# Nanobody mutations against a Eubacterium protein phosphatase 2C

The target is a protein phosphatase 2C from Eubacterium. Its binding site spans several strands and a neighbouring helix, mixing hydrophobic and basic side chains.

Target sequence: MDSVKITYDSITDIGKRKNNEDRLLCIHKERDKGTFAVFAVADGVGGRPRGENASTIVMNEVKLWAKKMFYQSEEDTIDPLKELQRLIKCANTHVFNYGVKNGIHPGSTLTMLLFYDSAIYLAHVGDSVAYQIENGFSYKISDDHIGYRGKKKGLTSCIGTREKVNVIQTRKLKANLPTVFFIGSDGIFNTLQINRYIEPLMNEKKGVLSEIVKNIRAEGETDNATGIVIKVRKNGQ

Starting nanobody (VHH) sequence: QVQLQESGGGLVQPGGSLRLSCAASGTVSVILPDGWYRQAPGKERELVASINYSGSTKYAESVEGRFTISRDNVKNTLYLQMNSLKPEDTAMYYCRDDLDDSWGQGTQVTVSS

All structures and binding effects described here come from computation rather than measurement. Numbering is sequential along each chain, not by an antibody scheme. Each candidate is built on and compared with the running best, initially the starting nanobody.

## Y53D

Would you expect Y53D, in CDR2, to help this binder engage the target?

Result: No, it is predicted to hinder engagement. Binder Tyr53 rests against target Lys67 and Lys68, whereas aspartate touches only Lys68 and forms no salt bridge. The ring's packing seems worth more here than a negative charge.

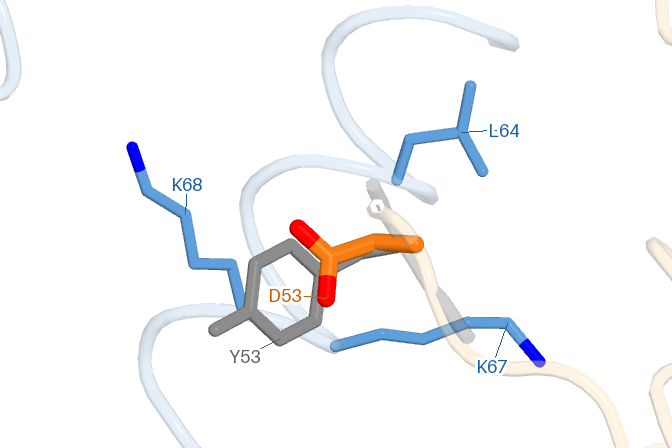
Y53D beside target Lys67 and Lys68, with the old side chain gray, the new one orange and target residues blue. In every panel, a dashed line is a polar contact in that particular model; the text counts only contacts that most of the models share.

## S29Y

Does S29Y, in CDR1, leave the binder's affinity intact?

Result: Predicted affinity actually increases. Binder Ser29 only grazes target Leu24, while tyrosine packs against it and hydrogen-bonds to target Ser10, probably filling unused space. This candidate becomes the running best.

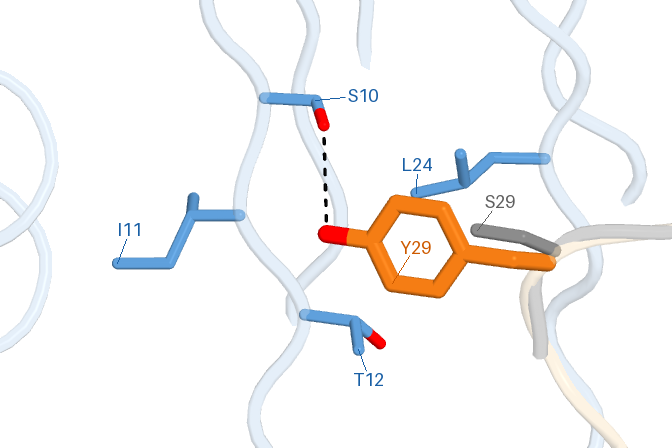
S29Y beside target Ser10 and Leu24.

## D97K

Weaker or stronger: the binder with D97K, in CDR3?

Result: Far weaker, by prediction. Binder Asp97 forms salt bridges with target Lys63 and Lys67. With lysine there, no reliable binding pose emerges, plausibly because attraction becomes repulsion.

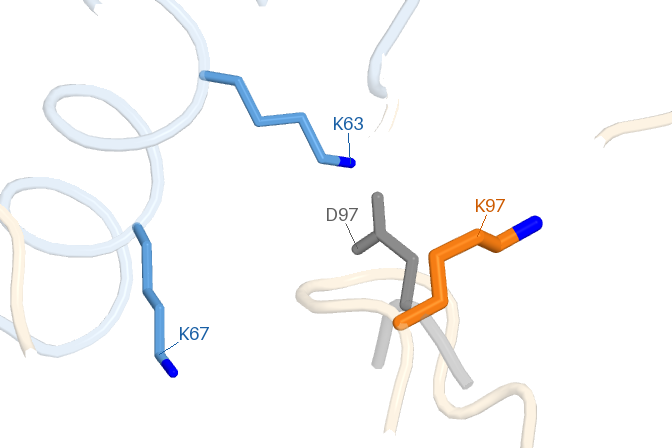
D97K beside target Lys63 and Lys67.

## D97E

Would you expect D97E to help the binder engage the target?

Result: No, modelled engagement seems about the same. Glutamate keeps the salt bridges to target Lys63 and Lys67 and adds packing against the latter, suggesting that charge matters more than length. The running best keeps Asp97.

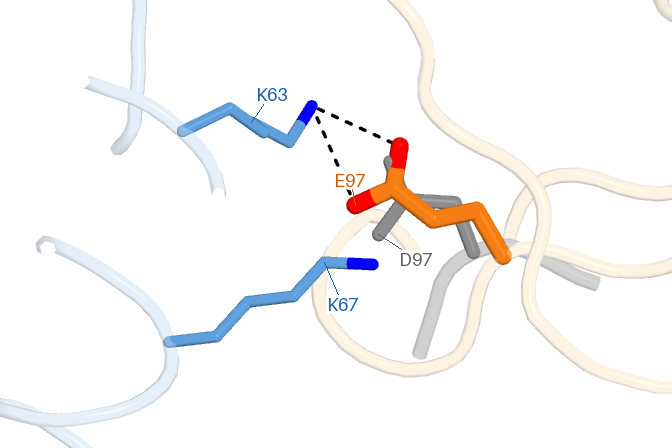
D97E beside target Lys63 and Lys67.

## L99Y

Does L99Y, in CDR3, leave affinity intact?

Result: No, predicted affinity drops. Binder Leu99 nestles among target Ile27, Lys29, Ala66, Lys67 and Phe70. Tyrosine keeps all but Ala66, and binder Asp98 loses its hydrogen bond to target Tyr71. Despite new packing by binder Tyr53 and Val74, the larger ring may unsettle the fit.

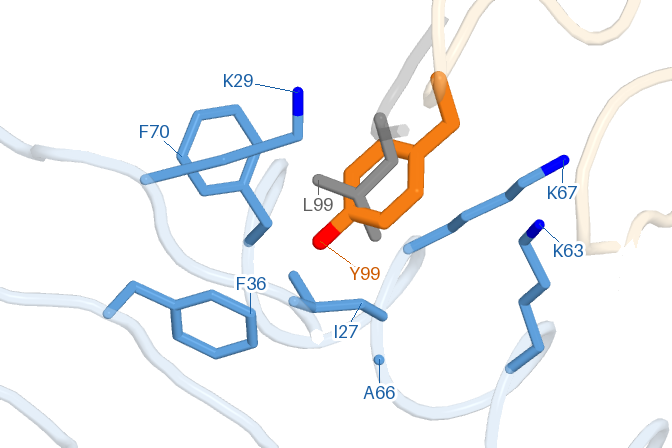
L99Y among target Ile27, Lys29, Ala66, Lys67 and Phe70.

## Y29G

Weaker or stronger: the binder with Y29G?

Result: Weaker, as modelled. Glycine loses the hydrogen bond to target Ser10 and most contact with target Leu24. Binder Val28 and Val30 also lose their packing against target Arg23, and Val28 its backbone hydrogen bond with Leu24, suggesting that glycine loosens the loop.

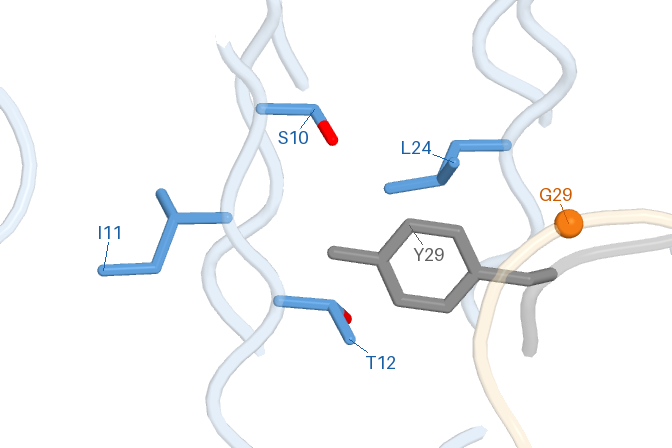
Y29G beside target Ser10 and Leu24.

## D97R

Would you expect D97R to help engagement?

Result: No, it is predicted to hinder engagement severely. Arginine replaces the acid that pairs with target Lys63 and Lys67, and the binder can no longer be placed with confidence. As with lysine, positive charge is the likely cause.

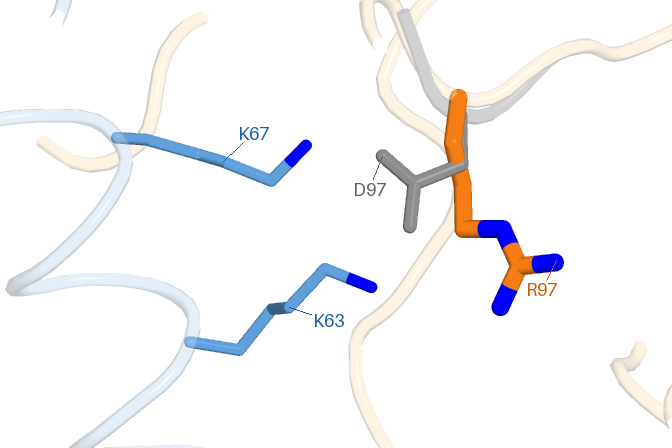
D97R laid onto the earlier design's pose, beside target Lys63 and Lys67.

## L32E

Does L32E, in CDR1, leave affinity intact?

Result: No, computed affinity drops sharply. Binder Leu32 lies against target Lys63 and Leu64, with a backbone hydrogen bond to Lys67. Glutamate trades these contacts for a salt bridge to Lys67, while binder Asp97 loses its own bridge to that lysine.

Binder Asn73 and Asn76 also lose their hydrogen bonds to target Asn60, and binder Arg71 and Arg96 come close to target lysines. Burying a charge here appears to displace the interface.

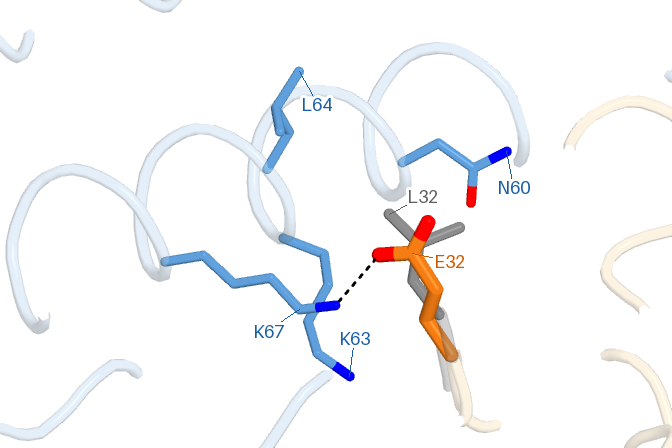
L32E among target Asn60, Lys63, Leu64 and Lys67.

## T27E, D34W and L99V

Weaker or stronger: the binder with T27E and D34W in CDR1, plus L99V?

Result: Far weaker in the prediction, with no dependable pose. Beforehand, binder Thr27 brushes target Arg23, binder Asp34 forms a salt bridge with target Lys67, and binder Leu99 occupies the patch around target Phe70. Lost charge, added bulk or reduced packing could each contribute, but their effects cannot be separated.

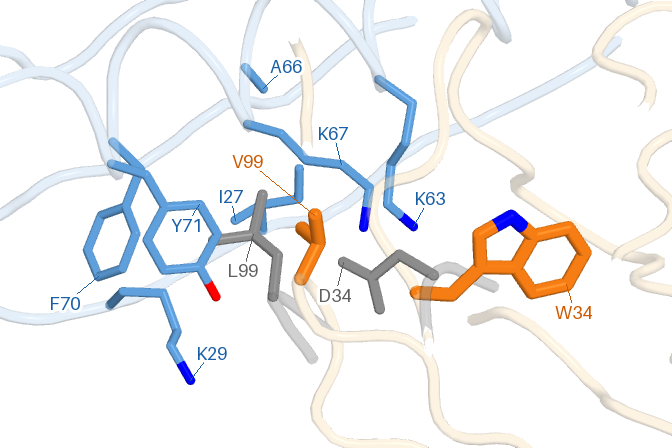
L99V and D34W laid onto the earlier design's pose, near target Ile27, Lys67 and Phe70.

## L99I

Would you expect L99I to help engagement?

Result: Yes, it is predicted to help. Isoleucine keeps the packing against target Ile27, Lys29, Lys67 and Phe70 and the backbone hydrogen bond to Lys29, but no longer touches Ala66. These contacts do not explain the gain. The running best now carries S29Y and L99I.

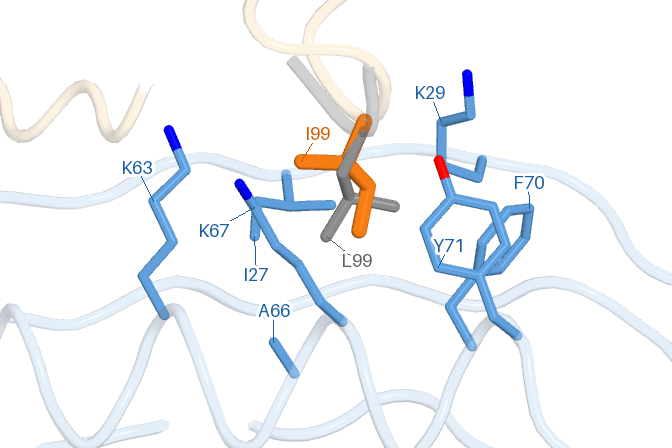
L99I among target Ile27, Lys29, Ala66, Lys67 and Phe70.

## Y29S, S54A and I99L

Do Y29S, S54A and I99L together leave affinity intact?

Result: No, predicted affinity drops. Binder Ser29 gives up the hydrogen bond to target Ser10 and most contact with Leu24, while binder Leu99 regains target Ala66. Position 54, in CDR2, makes no lasting contact either way. Undoing two earlier gains probably explains the decline, though no mutation is isolated here.

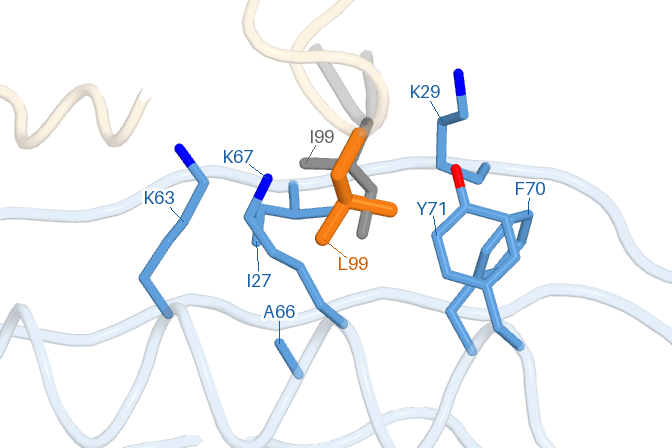
I99L among target Ile27, Ala66 and Phe70.

## V30H

Weaker or stronger: the binder with V30H, in CDR1?

Result: Weaker, by prediction. Binder Val30 sits against target Arg23 and Met59, with backbone hydrogen bonds to Leu24 and Lys63. Histidine loses only Arg23, adding packing against target Asn60 and Lys63 and a hydrogen bond to Asn60. Despite these additions, a compact nonpolar side chain seems to fit better.

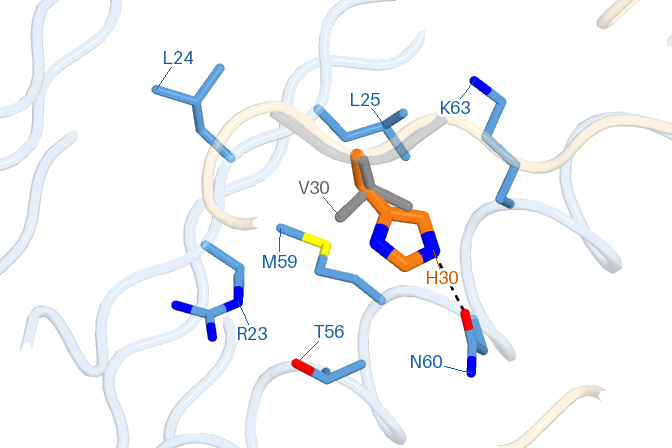
V30H among target Arg23, Met59, Asn60 and Lys63.

## Y29F, S54D and I99L

Would you expect Y29F, S54D and I99L together to help engagement?

Result: No, they are expected to hinder it. Binder Phe29 still covers target Leu24 but lacks the hydroxyl that bonds to Ser10. Binder Asp54 finds no steady partner, and I99L reverses an earlier gain while restoring contact with target Ala66. The missing hydroxyl therefore cannot be singled out.

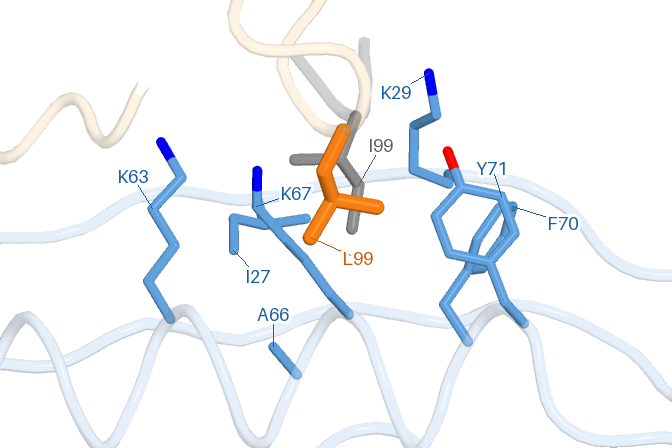
I99L among target Lys29, Ala66 and Phe70.

## D34A

Does D34A leave affinity intact?

Result: No, predicted affinity falls steeply. Alanine cannot make binder Asp34's salt bridge with target Lys67, and no convincing pose remains. This points to an important charge pair, whose loss may also have hurt the candidate containing D34W.

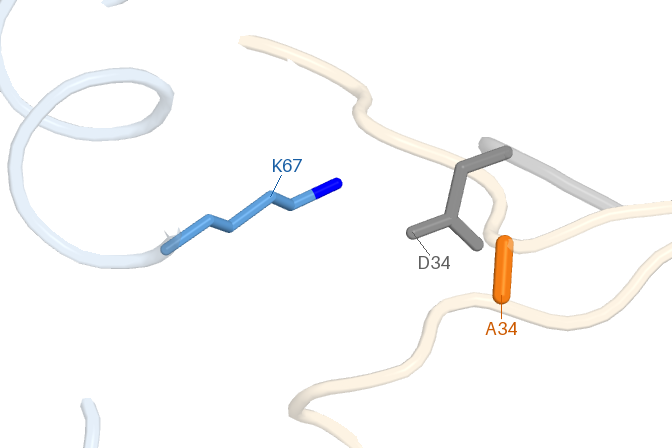
D34A laid onto the earlier design's pose, beside target Lys67.

## T27D, D97E and D101E

Weaker or stronger: the binder with T27D in CDR1, plus D97E and D101E in CDR3?

Result: Stronger, as modelled. Where threonine only brushes target Arg23, binder Asp27 adds packing, a salt bridge and a backbone hydrogen bond. Binder Glu97 keeps the bridges to target Lys63 and Lys67 and packs against both. Binder Glu101 forms a salt bridge with target Lys29, where the shorter aspartate has no steady contact. Binder Ile99 also gains a backbone hydrogen bond to target Tyr71.

Since D97E alone changes little, the new salt bridges are a plausible explanation, but no single mutation can be credited. All three are carried forward.

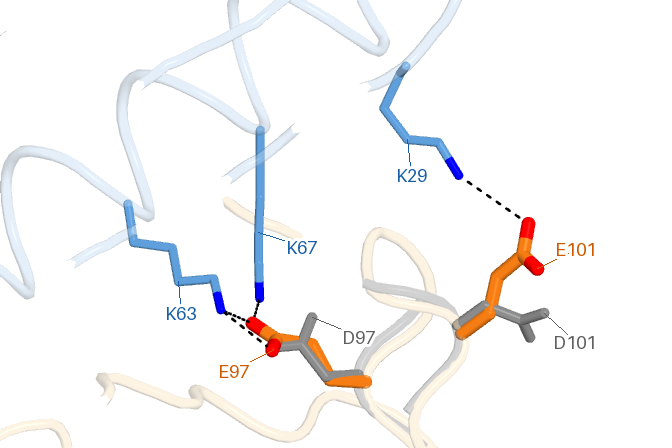
D97E and D101E beside target Lys29, Lys63 and Lys67.

## What this target wants from a binder

The best design overall carries T27D, S29Y, D97E, L99I and D101E. It is predicted to bind far better than the start, with a confidently modelled interface.

Final sequence: QVQLQESGGGLVQPGGSLRLSCAASGDVYVILPDGWYRQAPGKERELVASINYSGSTKYAESVEGRFTISRDNVKNTLYLQMNSLKPEDTAMYYCREDIDESWGQGTQVTVSS

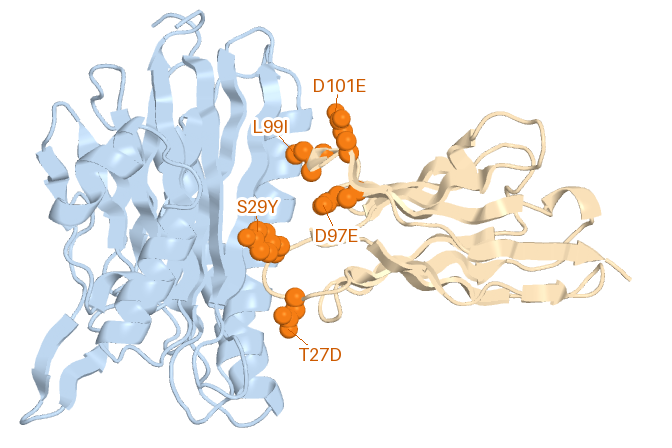
The final complex, with the target pale blue, the binder pale orange and side chains that differ from the start as orange spheres.

The predictions favor acids facing the target's basic residues: binder Asp34 at Lys67, and either aspartate or glutamate at binder position 97, bridging Lys63 and Lys67. Binder Asp27 and Glu101 extend this pattern to target Arg23 and Lys29, though they are supported only in combination.

They also favor close packing from the binder: tyrosine at 29 and 53, compact valine at 30, leucine at 32, and isoleucine over leucine or tyrosine at 99.

They disfavor positive charge at binder position 97, loss of the acid at 34, glycine at 29 and histidine at 30. Even beside target lysines, they argue against trading the packing of binder Leu32 or Tyr53 for an acid.